The target here is a lipoprotein from an unclassified Flavobacterium, and the sequence shown may be only one domain of it. The binder is a minibinder of 64 residues, built from short helices.

Target: MLIIGCHYHRANMVIKNETNRQICYSTLAKNADNKYYEIAAGGKINSHNQDSPIVRGCSDSFKIDINSYSDKLIYIAFYNTEEQQYVFKNIDSMLNTGKLKLMKYSKKELDNMNWVITYSEK
Starting binder: SDEEDLIRILRYWMRDNGGEIDVDWLESIPMSDETSEALIKRLSEDPDVTPDQLEIILKAVKNQ

Here is the predicted structure of the unmutated complex.
């Protein structure tokens, strides 16, 4: 049973996993110091399934907030499930060693994609 | 799973609030013993969760 209580909502963003394996993701923004920080609770996505991040606020929080981020972009980090507990401390290291794939999107790009992001490895 | 959603919310809240635990939210969530035991096990293995944070979470879950 999925119980997330008051204050938390599924964001109006869908991330689809078109790979044959489970993948984890984090939703990030950059601050003025060019450091990544998490903007919602990311999750795990089973093979050929989908998930939406969990935001505190309202379901449209990303659309409302994206222009307030320092570079006006949302970043999605994709990584293997065994890396999940270390991603926040190690983003740059994981990116440099190929353990993390980082995608970035403007509001215009997301609007054109109807806020549906597809992850594949082809 | 239920414990995965709870963990993703707990970790996000802690990072956004200086390590604080959202106790009122935790106490409001109906949890089976199975879900609460899985949650505690997963959090006890997490290097980013301090013993003090774990004790607070344990008390909030048991006070249901």
């Amino acid at each position: 049973m999925l119980i997330i209580g008051c204050h938390y909502h599924r964001a109006n963003m869908v991330i689809k996993n078109e790979t044959n394996r489970q993948i984890c993701y984090s939703t990030l923004a950059k601050n003025a110091d060019n450091k990544y920080y998490e903007i919602a609770a990311g999750g795990k996505i089973n093979s050929h399934n989908q998930d939406s991040p969990i935001v505190r606020g309202c379901s449209d929080s990303f659309k409302i907030d994206i222009n307030s981020y320092s570079d006006k972009l949302i970043y999605i980090a994709f990584y293997n499930t065994e890396e999940q507990q270390y991603v926040f401390k190690n983003i740059d290291s994981m990116l440099n060693t190929g353990k993390l794939k980082l995608m970035k999107y403007s509001k215009k790009e997301l609007d054109n994609m109807n806020w549906v992001i597809t992850y594949s490895e082809k | 799973s239920d414990e995965e959603d709870l963990i993703r919310i707990l970790r996000y809240w802690m990072r956004d609030n200086g390590g604080e635990i959202d106790v009122d939210w935790l106490e409001s969530i109906p949890m089976s013993d199975e879900t609460s035991e899985a949650l505690i096990k997963r959090l006890s293995e997490d290097p980013d969760v301090t013993p003090d944070q774990l004790e607070i979470i344990l008390k909030a879950v048991k006070n249901q």

Both the structures and the changes in binding described below are computed; nothing here was measured in a lab.

In the starting model, the binder lays its first helix across the target. Arg8 of the binder is the busiest residue: it forms a salt bridge with target Asp51, hydrogen-bonds to Tyr25 and to the backbone of Ala41, Gly42 and Ser52, and sits close to Arg10, a like charge. Around it, binder Asp5 pairs with target Arg10, Ile9 rests against Ile4, Tyr8 and Ile54, Tyr12 covers Glu38 through Ala41, and Arg15 pairs with Glu38 while lying against Phe88. Trp13 packs on Arg56. Beyond the helix, Asp22 hydrogen-bonds to Tyr8, Trp25 packs on the same tyrosine, and Ile29 meets Ile3.

Each mutant is built on the best design so far, called the reference. When a mutant is predicted to bind better, all its changes carry forward; otherwise the reference stays as it is.

The first mutant carries D2I, near the start of helix 1. Asp2 hydrogen-bonds to the backbone of the target's Met1. The change is predicted to be tolerated, with binding about the same, so the reference is kept. Ile2 finds no lasting partner on the target, while the binder's Asp5 gains packing on Ile4. The lost hydrogen bond probably contributes little, as it sits at the edge of the interface.

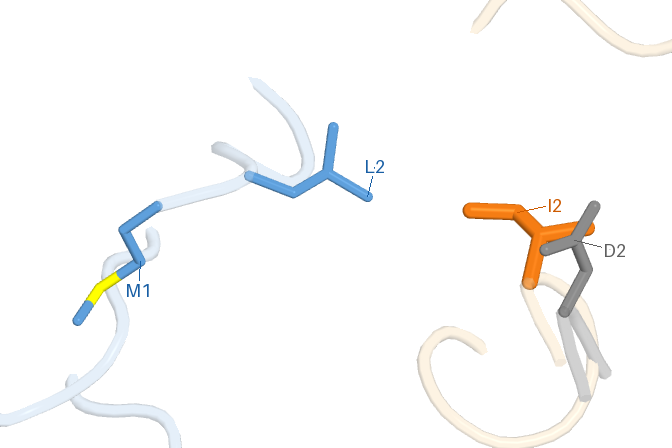
Close-up of D2I, with the old side chain in gray, the new one in orange and target residues Met1 and Leu2 in blue. The close-ups each come from a single predicted structure, whose polar contacts are dashed; only those that persist from model to model count as bonds in the text.

The next mutant combines D2I with D5E and R8K, all on helix 1. In the reference, Asp2 has its hydrogen bond to Met1, Asp5 its salt bridge with Arg10, and Arg8 its network around Asp51 and Tyr25. Together the three changes are predicted to be damaging, and the model no longer places the binder with confidence. D5E and R8K both preserve charge, so charge alone does not seem to be enough; lysine has fewer groups for hydrogen bonding than arginine, which may matter in so crowded a network. The trio cannot be split further.

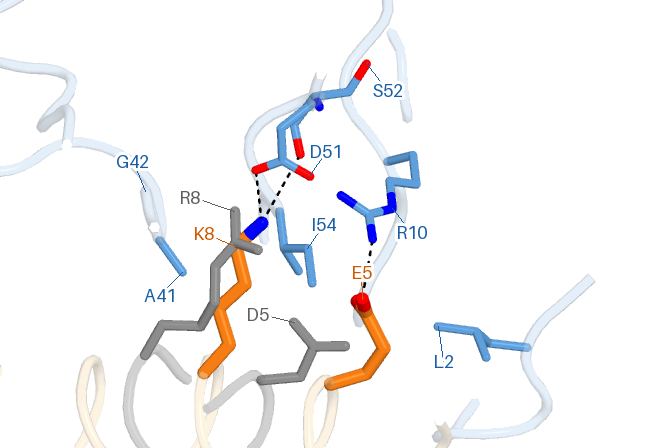
Close-up of R8K and D5E near target residues Arg10, Ala41, Gly42, Asp51, Ser52 and Ile54.

Another mutant brings E4P, R8K, R15K and I29N. Glu4 only grazes target Lys44, Arg8 holds its network, Arg15 pairs with Glu38 and lies on Phe88, and Ile29, in a loop, packs on Ile3. This set, too, is predicted to be damaging, and its pose is uncertain. Several causes are possible: two arginines become lysines, a proline enters a helix, and a polar asparagine replaces a greasy side chain beside Ile3.

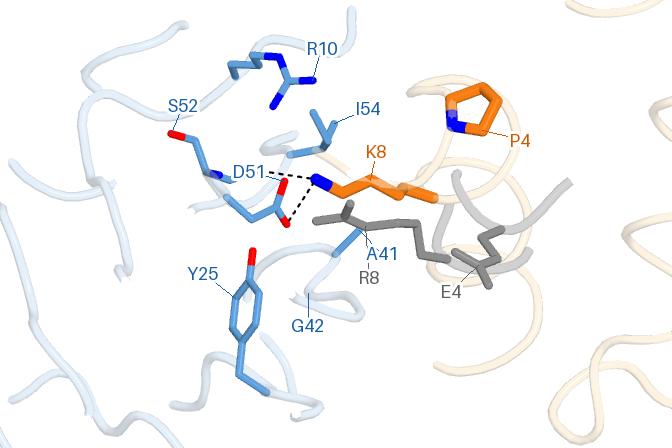
Close-up of R8K and E4P near target residues Arg10, Tyr25, Ala41, Gly42, Asp51, Ser52 and Ile54.

Now come L10I, Y12F, G19V and D24N. Only Tyr12 touches the target steadily, against Glu38, Ile39, Ala40 and Ala41; the other three have no lasting contact. The combination is predicted to be advantageous, and all four changes enter the reference. Phe12 keeps the same four neighbors. Elsewhere, the binder's Asn17 gains packing on Glu38 and a hydrogen bond to its backbone, Asp5 gains packing on Ile4, and Trp13 loses Arg56. A purely hydrophobic ring plausibly suits Ile39 and the two alanines, but the gain belongs to the set.

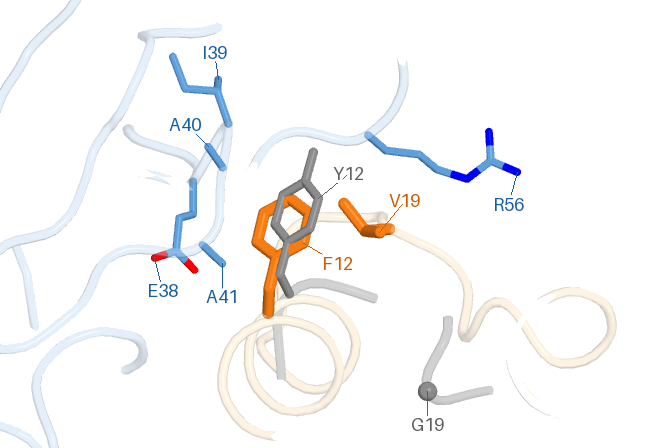
Close-up of Y12F and G19V near target residues Glu38, Ile39, Ala40, Ala41 and Arg56.

I7K is tried alone. Ile7 is on helix 1 but has no steady contact with the target. Swapping this hydrophobic side chain for a charged one is predicted to be strongly damaging, and the reference does not change. No reliable placement remains for Lys7, and the contacts do not explain why the effect is so large.

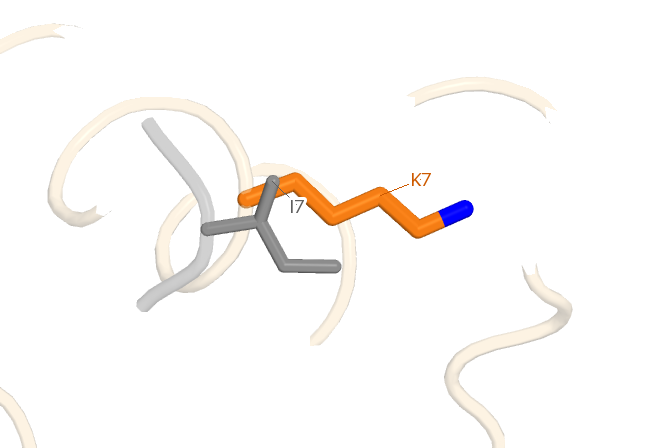
Close-up of I7K, where no target residue is close enough to be drawn.

The following mutant has L6A, R11K, P30D and V61I. Leu6 brushes Ile3, Arg11 brushes Gln84, and Pro30 brushes Met1, while Val61, far off in helix 4, touches nothing on the target. As a group they are predicted to be damaging, and the binder's position becomes unclear. Alanine offers less hydrophobic surface than leucine near Ile3, which may contribute, though the contacts at stake are all light.

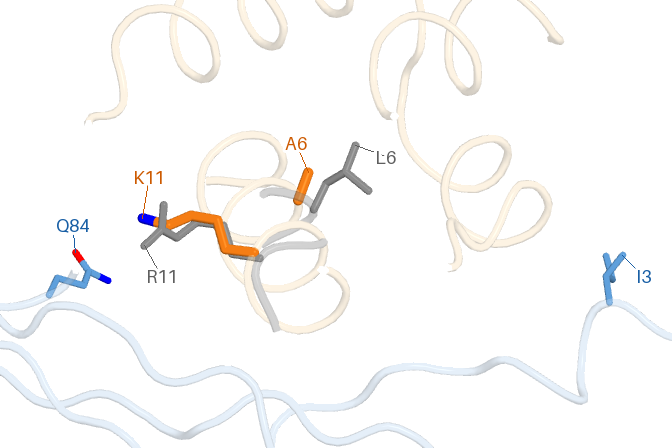
Close-up of R11K and L6A near target residues Ile3 and Gln84.

R8V, R15M and I29L come next. Arg8 still holds Asp51, Tyr25 and the backbone of Ala41, Gly42 and Ser52; Arg15 still pairs with Glu38 and packs on it and Phe88; Ile29 touches Ile3 only lightly. The prediction is strongly damaging, with no trustworthy pose. Two positive charges vanish opposite the acidic residues Asp51 and Glu38, a likely reason, although the mutant does not separate them.

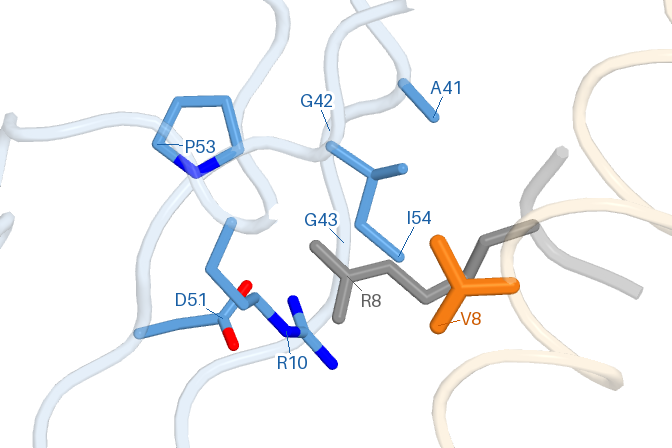
Close-up of R8V near target residues Arg10, Ala41, Gly42, Gly43, Asp51, Pro53 and Ile54.

Four residues with steady contacts change in D5E, I9Y, N17P and D22S. Asp5 pairs with Arg10 and packs on Ile4 and Ile54; Ile9 packs on Tyr8 and Ile54; Asn17 packs on Glu38 and hydrogen-bonds to its backbone; Asp22 hydrogen-bonds to Tyr8 and pairs with Arg56. Binding is expected to suffer greatly, so this mutant is strongly damaging and is set aside. Its pose cannot be relied on. Serine lacks the charge that pairs with Arg56, and proline lacks asparagine's polar side chain, but any of the four could be to blame.

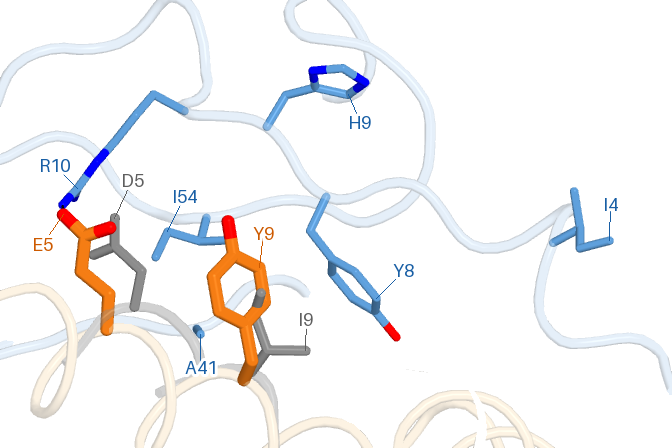
Close-up of I9Y and D5E near target residues Ile4, Tyr8, His9, Arg10, Ala41 and Ile54.

R8Y, F12Y, I29L and P47L are then made together. Arg8 has its familiar network, Phe12 covers Glu38 to Ala41, Ile29 lightly touches Ile3, and Pro47, in a loop, packs on Gln85. The forecast is again strongly damaging, with the binding mode left unresolved. Tyrosine cannot supply the positive charge that Arg8 offers Asp51, which is probably part of the problem.

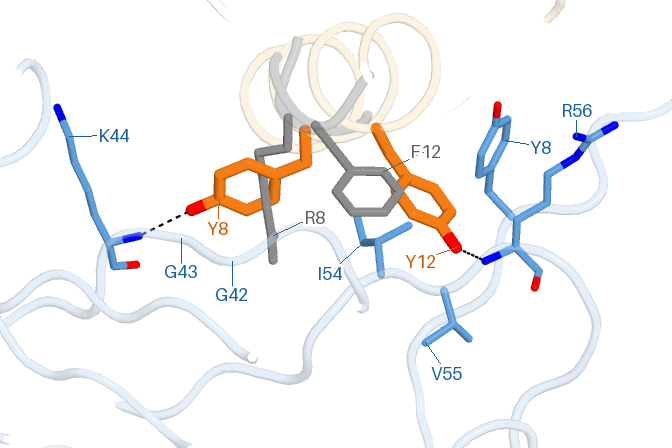
Close-up of R8Y and F12Y near target residues Tyr8, Gly42, Gly43, Lys44, Ile54, Val55 and Arg56.

F12Y returns in a mutant with E4Q and L6A. Phe12 packs on Glu38, Ile39, Ala40 and Ala41, Leu6 grazes Ile3, and Glu4 has no steady contact. This one is predicted to be strongly damaging, and no dependable pose emerges. The change at position 12 puts a polar hydroxyl back near a mostly hydrophobic patch, yet the starting design carried that same tyrosine, so it is unlikely to be the whole story.

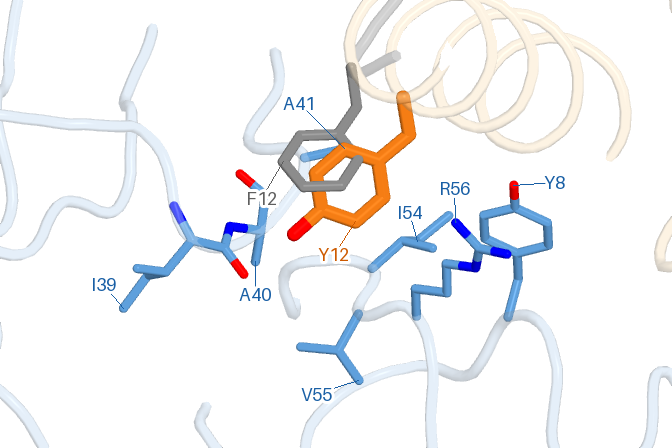
Close-up of F12Y near target residues Tyr8, Ile39, Ala40, Ala41, Ile54, Val55 and Arg56.

Attention moves away from helix 1 with S44D in helix 3 and E55L and V61I in helix 4. None of the three original residues contacts the target steadily. The set is predicted to be advantageous and becomes part of the reference. The binder shifts on the target, and Asp44 now lightly touches Gly5, Cys6 and His7. Arg11 gains a hydrogen bond to the backbone of Gln84, while Val23 packs on Gln84 and hydrogen-bonds through its own backbone to Gln85. In exchange, Asp5 loses Ile4 and Trp13 loses Tyr8. The new contacts may outweigh the lost ones, but no single change can claim the gain.

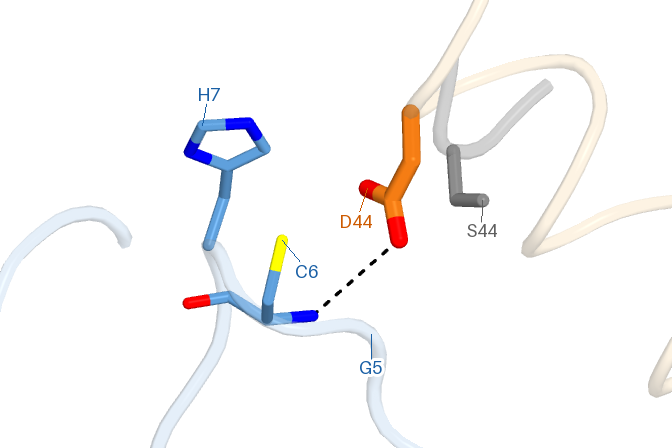
Close-up of S44D near target residues Gly5, Cys6 and His7, with the old binder laid onto the new pose.

R8Q, R15D, E20K and E37D form the next mutant. Arg8 keeps its salt bridge and hydrogen bonds and now packs on Gly43 and Ile54; Arg15 pairs with Glu38 and packs on Phe88; Glu20 skims Gln85; Glu37 touches nothing on the target. The result is predicted to be strongly damaging, and the model loses its confident placement. R15D sets a negative charge where a positive one faced Glu38, and R8Q removes the charge facing Asp51, so repulsion and lost pairing are likely contributors.

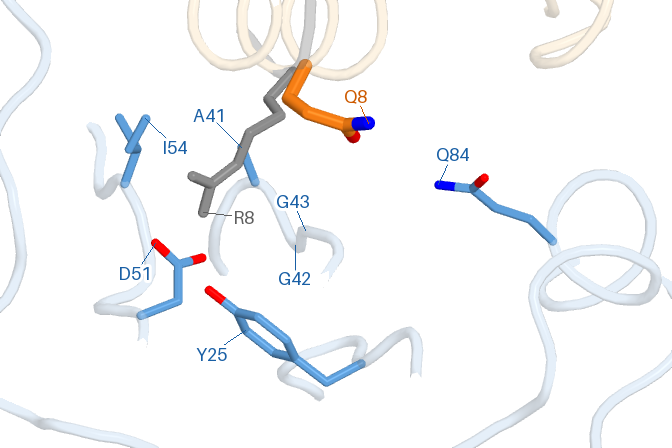
Close-up of R8Q near target residues Tyr25, Ala41, Gly42, Gly43, Asp51, Ile54 and Gln84.

D2I is tried again, alone, on the shifted reference, where Asp2 packs on Ile3. Once more it is predicted to be tolerated, making little difference, and it is not carried forward. Ile2 has no lasting contact. Position 2 appears to matter little in either pose.

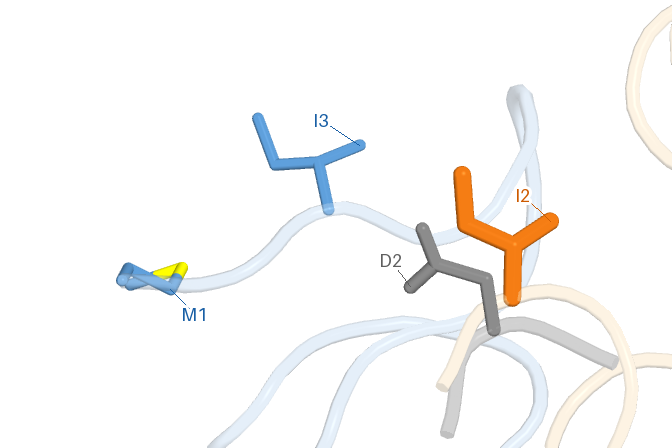
Close-up of D2I near target residues Met1 and Ile3.

D16Q is another single change, toward the end of helix 1, where Asp16 has no steady contact. It is predicted to be advantageous, and Gln16 joins the reference. The new side chain lightly touches Glu38; Arg8 gains packing on Ala41, and Val23 loses its packing on Gln85. Removing a negative charge near the acidic Glu38 may ease repulsion.

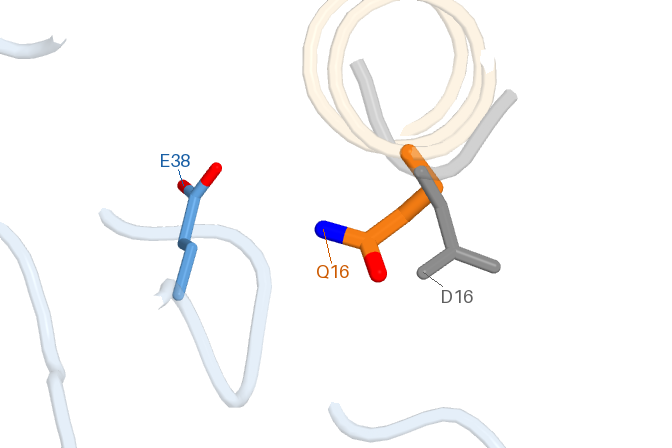
Close-up of D16Q near target residue Glu38.

I7K reappears, now with E37R in helix 3 and K59T in helix 4. None of the three original residues touches the target steadily. This time the mutant is predicted to be advantageous, and all three changes are carried forward. None of the new side chains makes a steady contact either. Val23 regains Gln85, but Asp2 loses Ile3, Arg8 loses Ala41, and the binder's Glu27 loses a salt bridge with Lys44. The contacts do not explain the gain, nor why Lys7 is acceptable here after faring so poorly alone.

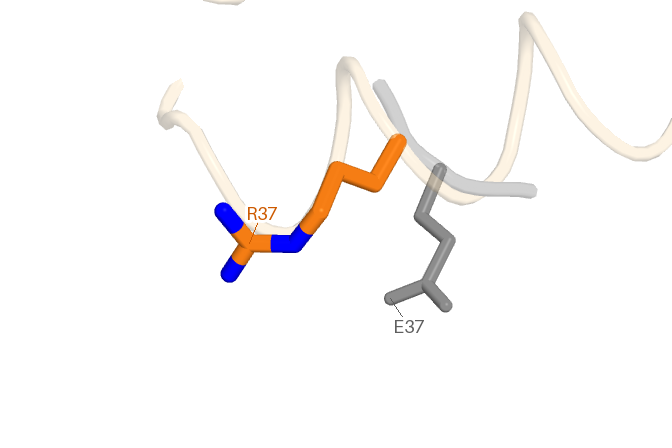
Close-up of E37R, where no target residue is close enough to be drawn.

I9E, D22K and D44W are made together. Ile9 packs on Tyr8 and Ile54, Asp22 lightly touches Gln85, and Asp44 has settled in firmly, packing on Cys6, His7 and Tyr8 and hydrogen-bonding to His7 through both its backbone and side chain. The mutant is predicted to be strongly damaging, and the reference stands. No confident contacts can be read from its pose. A charged glutamate fits poorly beside Ile54, and tryptophan cannot replace aspartate's negative charge near His7; either could contribute.

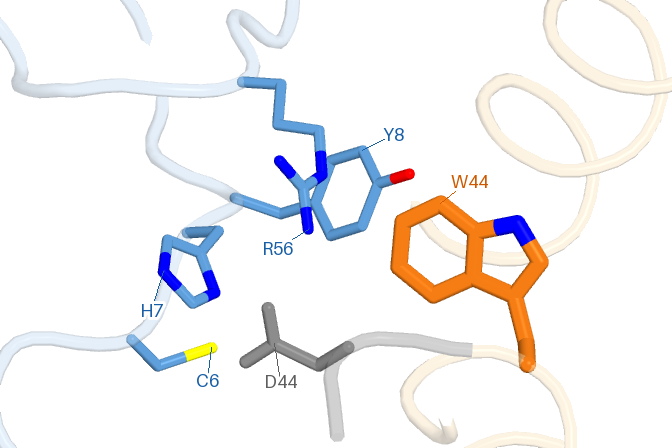
Close-up of D44W near target residues Cys6, His7, Tyr8 and Arg56, with the mutant laid onto the earlier design's pose.

The best design overall is therefore the one that took in I7K, E37R and K59T, on top of L10I, Y12F, G19V, D24N, S44D, E55L, V61I and D16Q. It is predicted to bind far better than the starting design.

Final binder: SDEEDLKRIIRFWMRQNGVEIDVNWLESIPMSDETSRALIKRLDEDPDVTPDQLLIILTAIKNQ

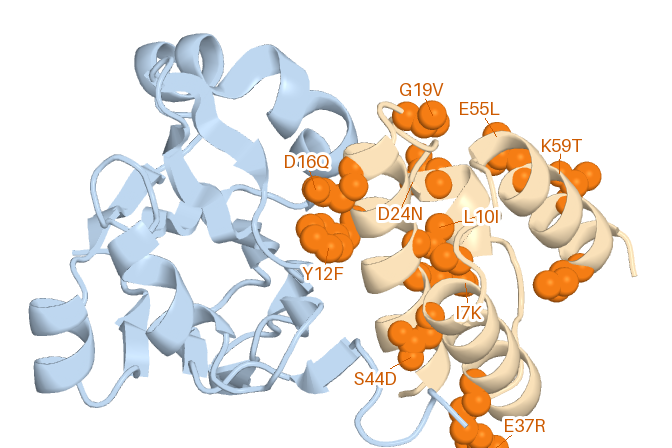
The whole final complex, with the target in pale blue, the binder in pale orange and the side chains that differ from the start shown as orange spheres.

What the predictions favor is a first helix that matches the target's mix of charged and greasy surface. At position 8 they favor arginine, which pairs with Asp51 and hydrogen-bonds around Tyr25 and Ala41 to Ser52; lysine, valine, tyrosine and glutamine all appear in damaging mutants, though always with other changes. At position 15, arginine suits Glu38 and Phe88, while lysine, methionine and aspartate appear only in damaging sets. Asp5 serves Arg10, and its swap to glutamate never appears in a successful mutant, again always in company.

Between these charges, the design keeps hydrophobic side chains: Ile9 against Tyr8 and Ile54, and a flat aromatic at position 12 over Ile39, Ala40 and Ala41. Phenylalanine looks preferable to tyrosine there, but neither direction was tested alone. At the edges, Arg11 and Val23 hold Gln84 and Gln85, and an aspartate at position 44 suits His7. The clearest single lesson is at position 16, where losing a negative charge near Glu38 is predicted to help on its own.

What to avoid, on this evidence, is giving up arginine at positions 8 or 15, placing negative charge near Glu38, or putting charge where Ile9 meets the greasy surface. Position 2 seems free to vary. Position 7 calls for caution: lysine there is predicted to be harmful alone in one background and acceptable with partners in another, so its effect depends on the rest of the binder.